Single-residue variants of a minibinder against ribosome-recycling factor

The target is ribosome-recycling factor from the Patescibacteria group.

Target sequence: MMPIVIEHKPEFDRAIEHLKTELTSVRSNRATPSLVEDLKIETYGSEMRLKELASLAVPEPRTIVVQPWDKTIIKDIEKGLAKADLNLGMANDGSVIRLTLPPLTEETRQALIKVMNQKLEAGRVQIRQIREKVREQIIKAEKEKKITEDDRFQAQKDLDELIKDYTEQISNLGRRKEEEITTV

Starting binder sequence: SLKERLRKPMEKLVRELRRGGFDEEARIFEALYKGILAAPRFNDKEKEEIAEKLKRIWIRRAREKEEAERRQ

Structure prediction before any mutation:
């Protein structure tokens, strides 16, 4: 791949990482430990994060199981979880706490898909803008005789192949996120 | 391994707590420490940071209990 194209790969990579960050703000229909793992729990005369006190598992798509390594603090953990007001169902059997994420309504799910698609399109626009910038630099480099006409054709071909890859990456991100939103 | 490197300081504090008569504190500290080390969701840096935090908390708790017992 021509150096004039390779030099811009970090800029494309940053655009993809920005899109990934934007997509994390779109709520999924699946429970993950990240929903609760950093919550502050008052126990042992200290303030500790939930992940420091318990194992967190997701045995079913909308269920988080909190298993304290020391079961004597399970009520402290329950109290901290209730105080956080997370809109989760909670059941304590004395040994573990089960948290249940309510399913998304159809209206909310459709709104999230719309927001997701808006973010995906913004990412595609960013990729197209970088492509245009790199094309201008390739043409300028030939005009200034820093590269040959053959080098320009090869650089343009390399750029087109790179854009195809990043465009496919965006499509894959969208497909995976849509599955997270639509899976029951 | 990280697990072996962190195990020695844990065992030392557990022994010190038990020698001081703090068997319940030793049990709790050991359970939390082992849980952190076994947890697959922590990278090595996170395990080291949390392990140090746990050691500091339990040293403080032991000192506070010793002071409370001297007043009795």
């Amino acid at each position: 791949m021509m150096p004039i194209v390779i030099e811009h790969k970090p800029e494309f990579d940053r655009a993809i990482e920005h899109l990934k960050t934007e997509l994390t703000s779109v709520r999924s229909n699946r429970a993950t430990p990240s929903l609760v793992e950093d919550l502050k729990i008052e126990t042992y005369g200290s303030e500790m994060r939930l992940k420091e006190l318990a194992s967190l598992a997701v045995p079913e798509p909308r269920t988080i199981v909190v298993q304290p390594w020391d079961k004597t603090i399970i009520k402290d953990i329950e109290k901290g979880l209730a105080k956080a007001d997370l809109n989760l169902g909670m059941a304590n059997d004395g040994s573990v706490i089960r948290l249940t994420l309510p399913p998304l309504t159809e209206e909310t799910r459709q709104a999230l898909i719309k927001v997701m698609n808006q973010k995906l399109e913004a990412g595609r626009v960013q990729i197209r803008q970088i492509r245009e910038k790199v094309r201008e630099q390739i043409i300028k480099a030939e005009k200034e005789k820093k590269i040959t006409e053959d080098d320009r054709f090869q650089a343009q071909k390399d750029l087109d192949e790179l854009i195809k890859d990043y465009t496919e990456q965006i499509s894959n991100l969208g497909r995976r996120k849509e599955e997270e939103i639509t899976t029951v | 391994s990280l697990k072996e490197r962190l195990r020695k300081p844990m065992e030392k504090l557990v022994r010190e707590l038990r020698r001081g008569g703090f068997d319940e504190e030793a049990r709790i500290f050991e359970a939390l420490y082992k849980g952190i080390l076994a947890a697959p969701r922590f990278n090595d840096k996170e395990k080291e940071e949390i392990a140090e935090k746990l050691k500091r908390i339990w040293i403080r708790r032991a000192r506070e209990k010793e002071e409370a017992e001297r007043r009795q």

All structures and outcomes described here are computational predictions, assessed at the binding interface, and none has been measured.

1. Arg27Phe greatly reduces predicted binding relative to the starting design, which serves as the reference until a candidate outranks it. Arg27, on binder helix 2, lightly contacts target Asp70 and Thr72, whereas the phenylalanine variant cannot be placed on the target with confidence. Losing a positive charge beside an aspartate may cost more than so light a contact suggests.

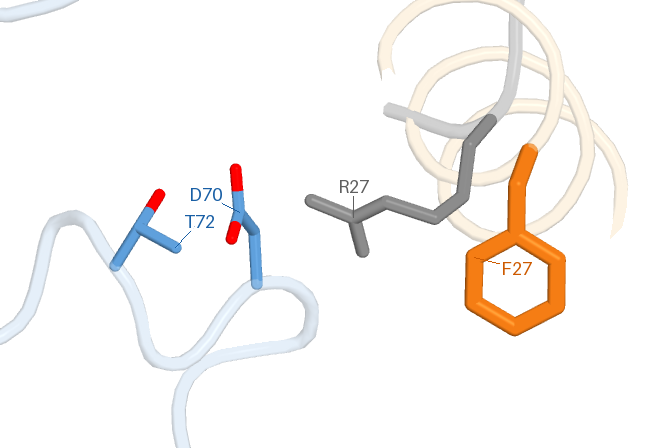
Arg27Phe beside target Asp70 and Thr72, with the old side chain in gray, the new one in orange and target residues in blue. Each close-up shows one of several predicted models, with close polar atoms joined by dashes; some don't hold up in repeat predictions, and the text doesn't count them.

2. Ile36Val ranks higher and becomes the reference. On helix 2, isoleucine rests against target Glu52 and Trp69; valine, shorter by a methylene group, keeps the Trp69 contact. Binder Lys53 also comes near target Arg49, a pairing of like charges that is unlikely to help. The smaller branched side chain may fit more comfortably, although the contacts do not clearly explain the gain.

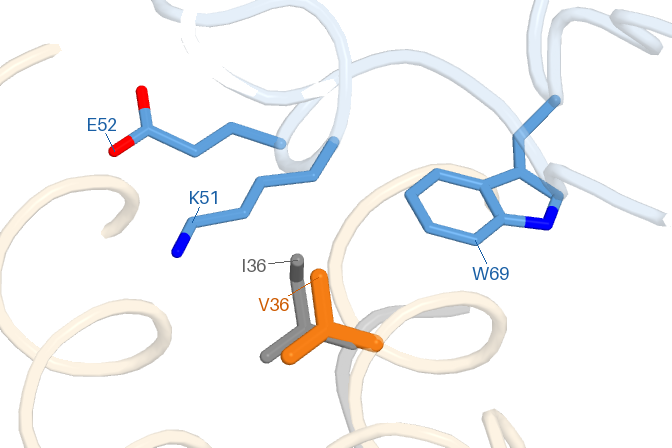
Ile36Val with target Lys51, Glu52 and Trp69.

3. With Val36Tyr, the modelled interaction gets much weaker, so Val36 stays. Valine lies against target Trp69, but tyrosine yields no reliable binding arrangement. Together with the preference for valine over isoleucine, this suggests a tight space that cannot hold a phenol ring.

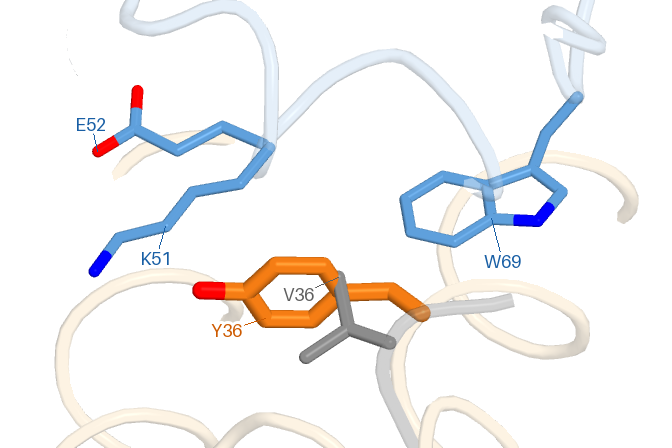
Val36Tyr shown against target Lys51, Glu52 and Trp69.

4. Lys8Arg leaves predicted binding essentially unchanged and is not carried forward. Neither side chain makes a lasting contact with the target from this position on helix 1, and both are positively charged. Elsewhere, binder Leu32 gains a contact with target Leu53, without evident benefit.

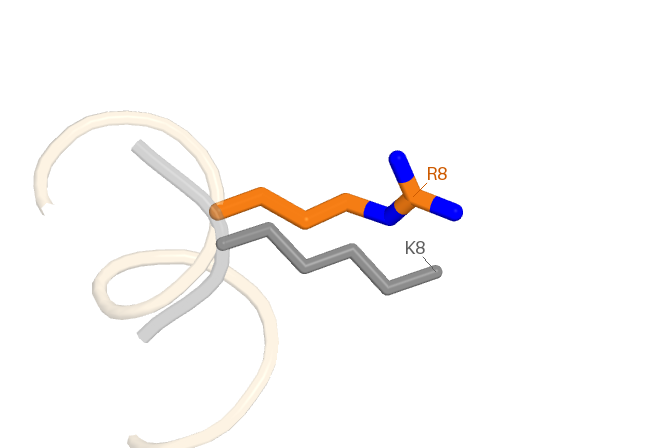
Lys8Arg, with no target residue near enough to be drawn.

5. Leu32Met makes the modelled interface deteriorate sharply, and Leu32 is retained. From helix 2, leucine touches both Tyr44 and Trp69 of the target, while methionine keeps only Tyr44. Contacts around that tyrosine also rearrange: binder Ile57 replaces Ile28 against it, and the hydrogen bond to its backbone passes from binder Arg61 to Arg60. Binder Lys53 is no longer near target Arg49, but this does not compensate. Branched leucine probably fits between the aromatic residues in a way that the longer, flexible methionine cannot.

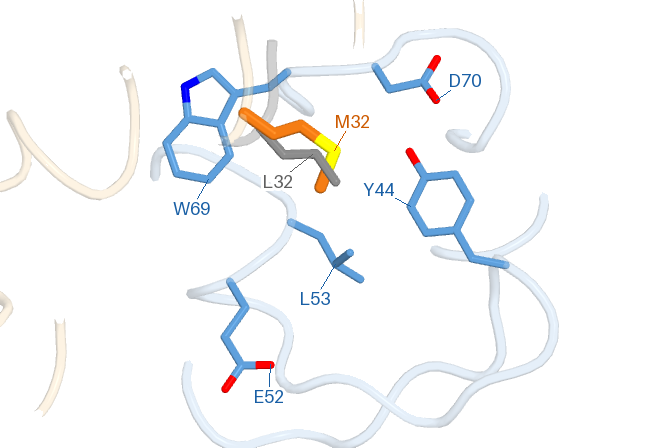
Leu32Met among target Tyr44, Glu52, Leu53, Trp69 and Asp70.

6. Lys53Tyr ranks far lower than the reference and is set aside. Lys53, on helix 3, lies along target Glu52 and forms a salt bridge with it, despite the nearby positive charge of target Arg49. With tyrosine, the binder's placement becomes uncertain. Either the lost charge or the bulk of the ring could be responsible.

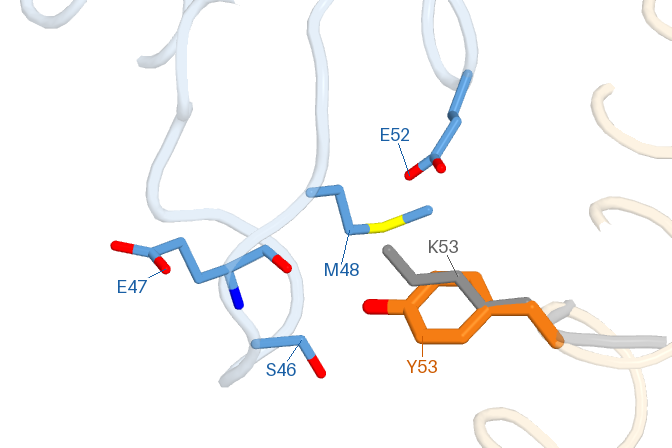
Lys53Tyr superimposed on the pose of the reference, with target Ser46, Glu47, Met48 and Glu52.

7. Lys53Gln also strongly reduces predicted binding, leaving Lys53 in place. Glutamine is polar and flexible but cannot form the salt bridge to target Glu52, and again no dependable complex emerges. Since a slender neutral side chain fares as poorly as an aromatic one, the positive charge is the likelier requirement.

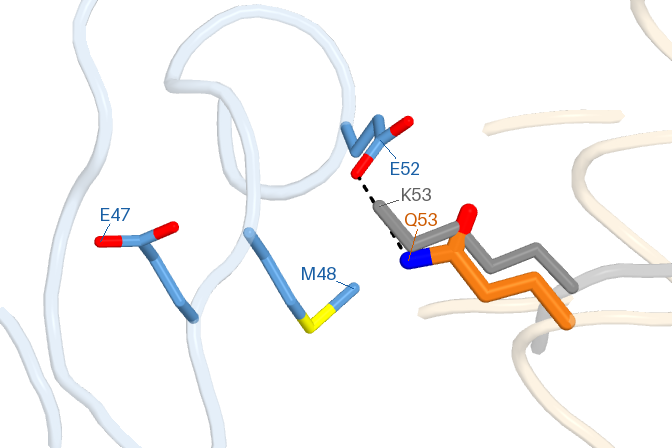
Lys53Gln near target Glu47, Met48 and Glu52.

8. Ala31Trp weakens the modelled interaction severely and is not kept. Ala31, on helix 2, only grazes target Trp69, and the tryptophan variant has no well-defined position on the target. A light contact need not mean spare room: an indole in place of a methyl group probably crowds the approach of the helix.

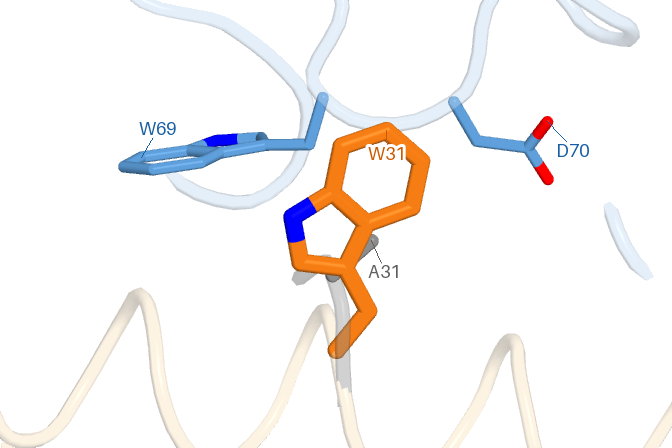
Ala31Trp beside target Trp69 and Asp70.

9. The Arg27Val candidate ranks much lower, so Arg27 remains. In the reference, arginine just reaches target Asp70; with valine, the complex is not confidently predicted. Small and large hydrophobic replacements have now had the same effect, which points to a need for arginine's charge or long polar reach near the aspartate.

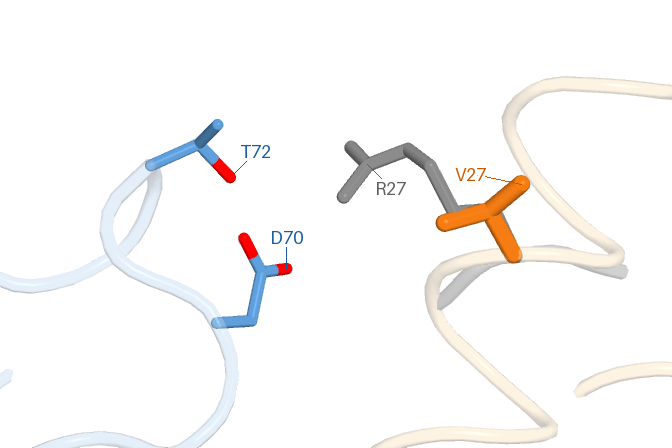
Arg27Val with target Asp70 and Thr72.

10. Under Leu32Gln, predicted binding is greatly reduced, and the reference stands. Leucine's contacts with target Tyr44 and Trp69 give way to a model with no trustworthy binding mode. A polar amide is likely to be costly to bury against these rings. Given that nonpolar methionine also fares poorly, the site appears to select for shape as well as hydrophobicity.

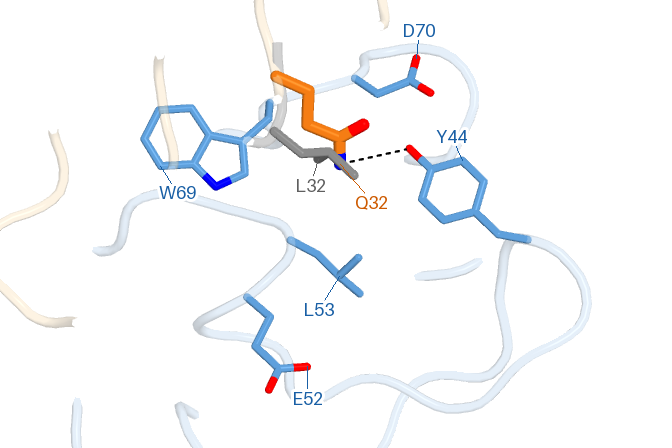
Leu32Gln surrounded by target Tyr44, Glu52, Leu53, Trp69 and Asp70.

11. Glu69Arg improves predicted binding and joins Val36 in the reference. This binder position, near the end of helix 3, has no persistent contact with the target as either glutamate or arginine, so direct contacts do not explain the result. The charge reversal might act through longer-range electrostatics or through the binder's own helix.

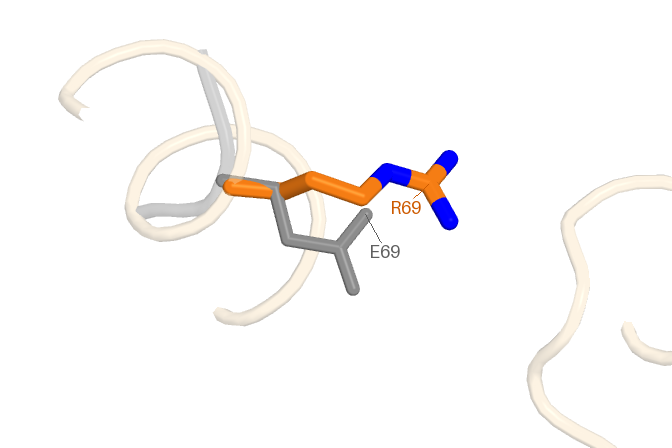
Glu69Arg on the binder, with no target residue within drawing distance.

12. With Ala39Ser, the modelled interface improves, and this candidate becomes the reference. Alanine in this binder loop makes no consistent target contact, whereas serine brushes target Trp69. Nearby, binder Arg41 gains packing against target Lys51, and binder Phe42 against target Glu52, although binder Leu32 loses its contact with Trp69. The small polar side chain may help mainly by changing how the loop settles on the target.

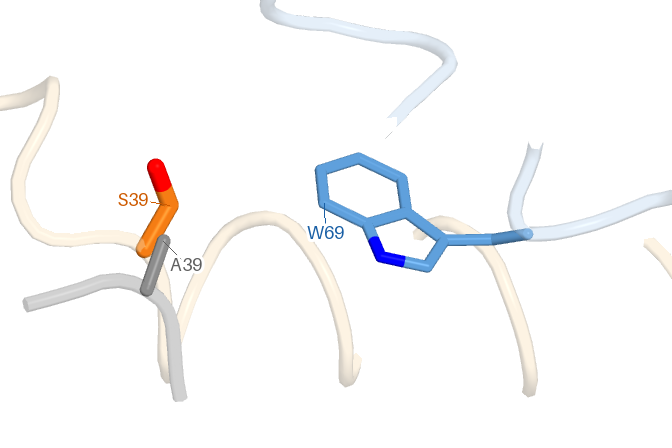
Ala39Ser next to target Trp69.

13. Arg41Glu makes the modelled interaction far weaker and is discarded. From the binder loop, Arg41 lies against target Pro33 and Lys51 and forms a salt bridge with target Glu37. Glutamate loses these contacts and puts a negative charge near Glu37, plausibly turning attraction into repulsion. The hydrogen bond from binder Arg61 to the backbone of target Tyr44 also disappears.

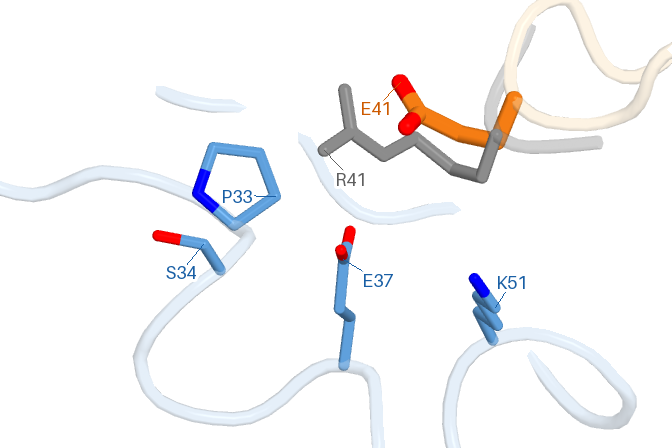
Arg41Glu with target Pro33, Ser34, Glu37 and Lys51.

14. Trp58Phe ranks about level with the reference, which keeps Trp58. Either ring on helix 3 rests against target Tyr44, so the smaller aromatic seems an adequate substitute. Binder Leu32 regains its contact with target Trp69 while binder Arg61 loses its hydrogen bond to the Tyr44 backbone, changes that may offset each other.

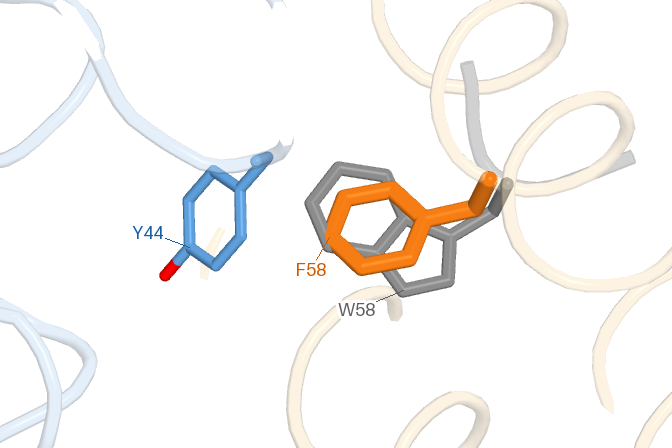
Trp58Phe beside target Tyr44.

15. With Arg41Tyr, the modelled interface deteriorates markedly, and Arg41 is retained. Tyrosine still touches target Pro33 and now reaches target Leu56, packing against it and hydrogen bonding to its backbone. However, the salt bridge to target Glu37 and the contact with target Lys51 are gone, and binder Leu32 replaces Val36 against target Trp69. Like the glutamate variant, this suggests that a long, positive side chain matters here, and the new contacts do not make up for its loss.

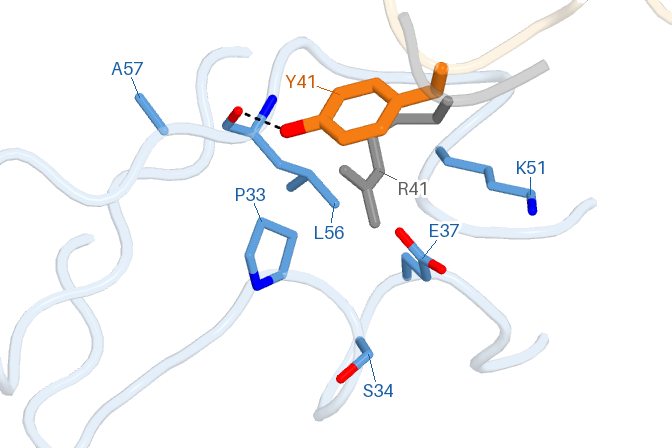
Arg41Tyr among target Pro33, Ser34, Glu37, Lys51, Leu56 and Ala57.

16. After Trp58Ile, predicted binding is roughly unchanged, and the edit is not adopted. Unlike tryptophan, isoleucine makes no sustained contact with target Tyr44. Binder Arg61 also loses its packing and hydrogen bond with that tyrosine, and binder Ile28 leaves target Asp70, while binder Leu32 regains target Trp69. The contacts do not explain why these losses cost so little, but an aromatic ring at position 58 appears dispensable.

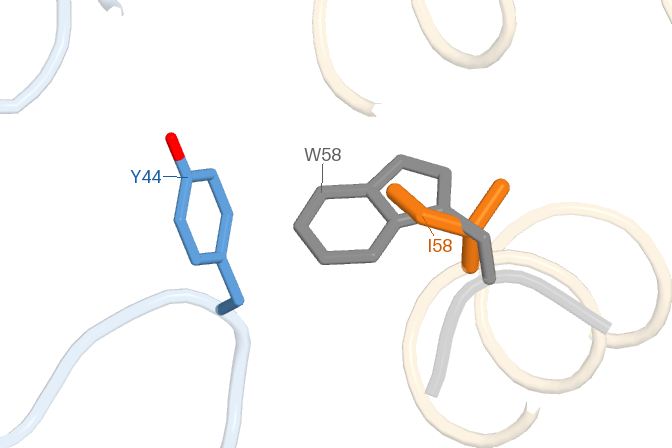
Trp58Ile shown with target Tyr44.

The best design overall is candidate 12, which carries Ile36Val/Ala39Ser/Glu69Arg. It ranks far higher than the starting design, and its interface is predicted with confidence.

Final binder sequence: SLKERLRKPMEKLVRELRRGGFDEEARIFEALYKGVLASPRFNDKEKEEIAEKLKRIWIRRAREKEEARRRQ

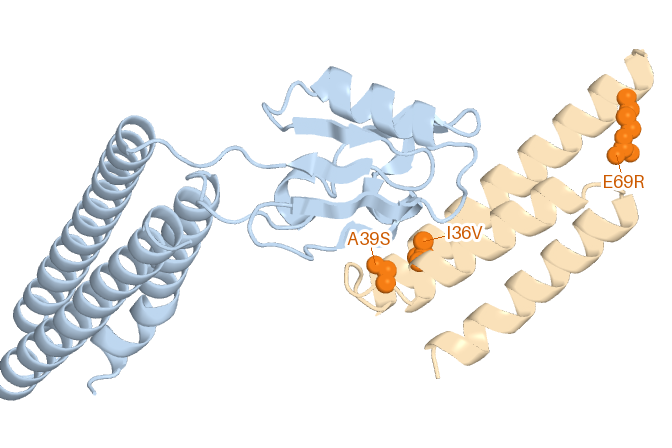
The whole final complex, with the target in pale blue, the binder in pale orange and the side chains that differ from the start as orange spheres.

Against this target, the predictions favor compact hydrophobic side chains on binder helix 2, facing the loop aromatics Tyr44 and Trp69 of the target. In the final model, binder Ile28 and Leu32 meet Tyr44, and binder Val36 meets Trp69 and target Glu52. Fit appears strict: leucine is preferred to methionine or glutamine at position 32, valine to isoleucine or tyrosine at 36, and alanine to tryptophan at 31.

Around this patch, the predictions favor long, positive side chains paired with the target's carboxylates. Binder Arg27, Arg41 and Lys53 form salt bridges with target Asp70, Glu37 and Glu52, respectively, and every replacement tried at these positions greatly reduces predicted binding. Binder Phe42 and Ile50 add packing at target Glu52, while binder Arg60 and Arg61 hydrogen bond to the target stretch from Tyr44 to Ser46, although no candidate tests these binder residues directly.

Serine at binder position 39 and arginine at 69 are also favored, despite little or no direct contact, and positions 8 and 58 tolerate the substitutions tried. The changes to avoid, on these predictions, are bulky rings at 31 or 36, a flexible or polar substitute for Leu32, and loss of positive charge at 27, 41 or 53.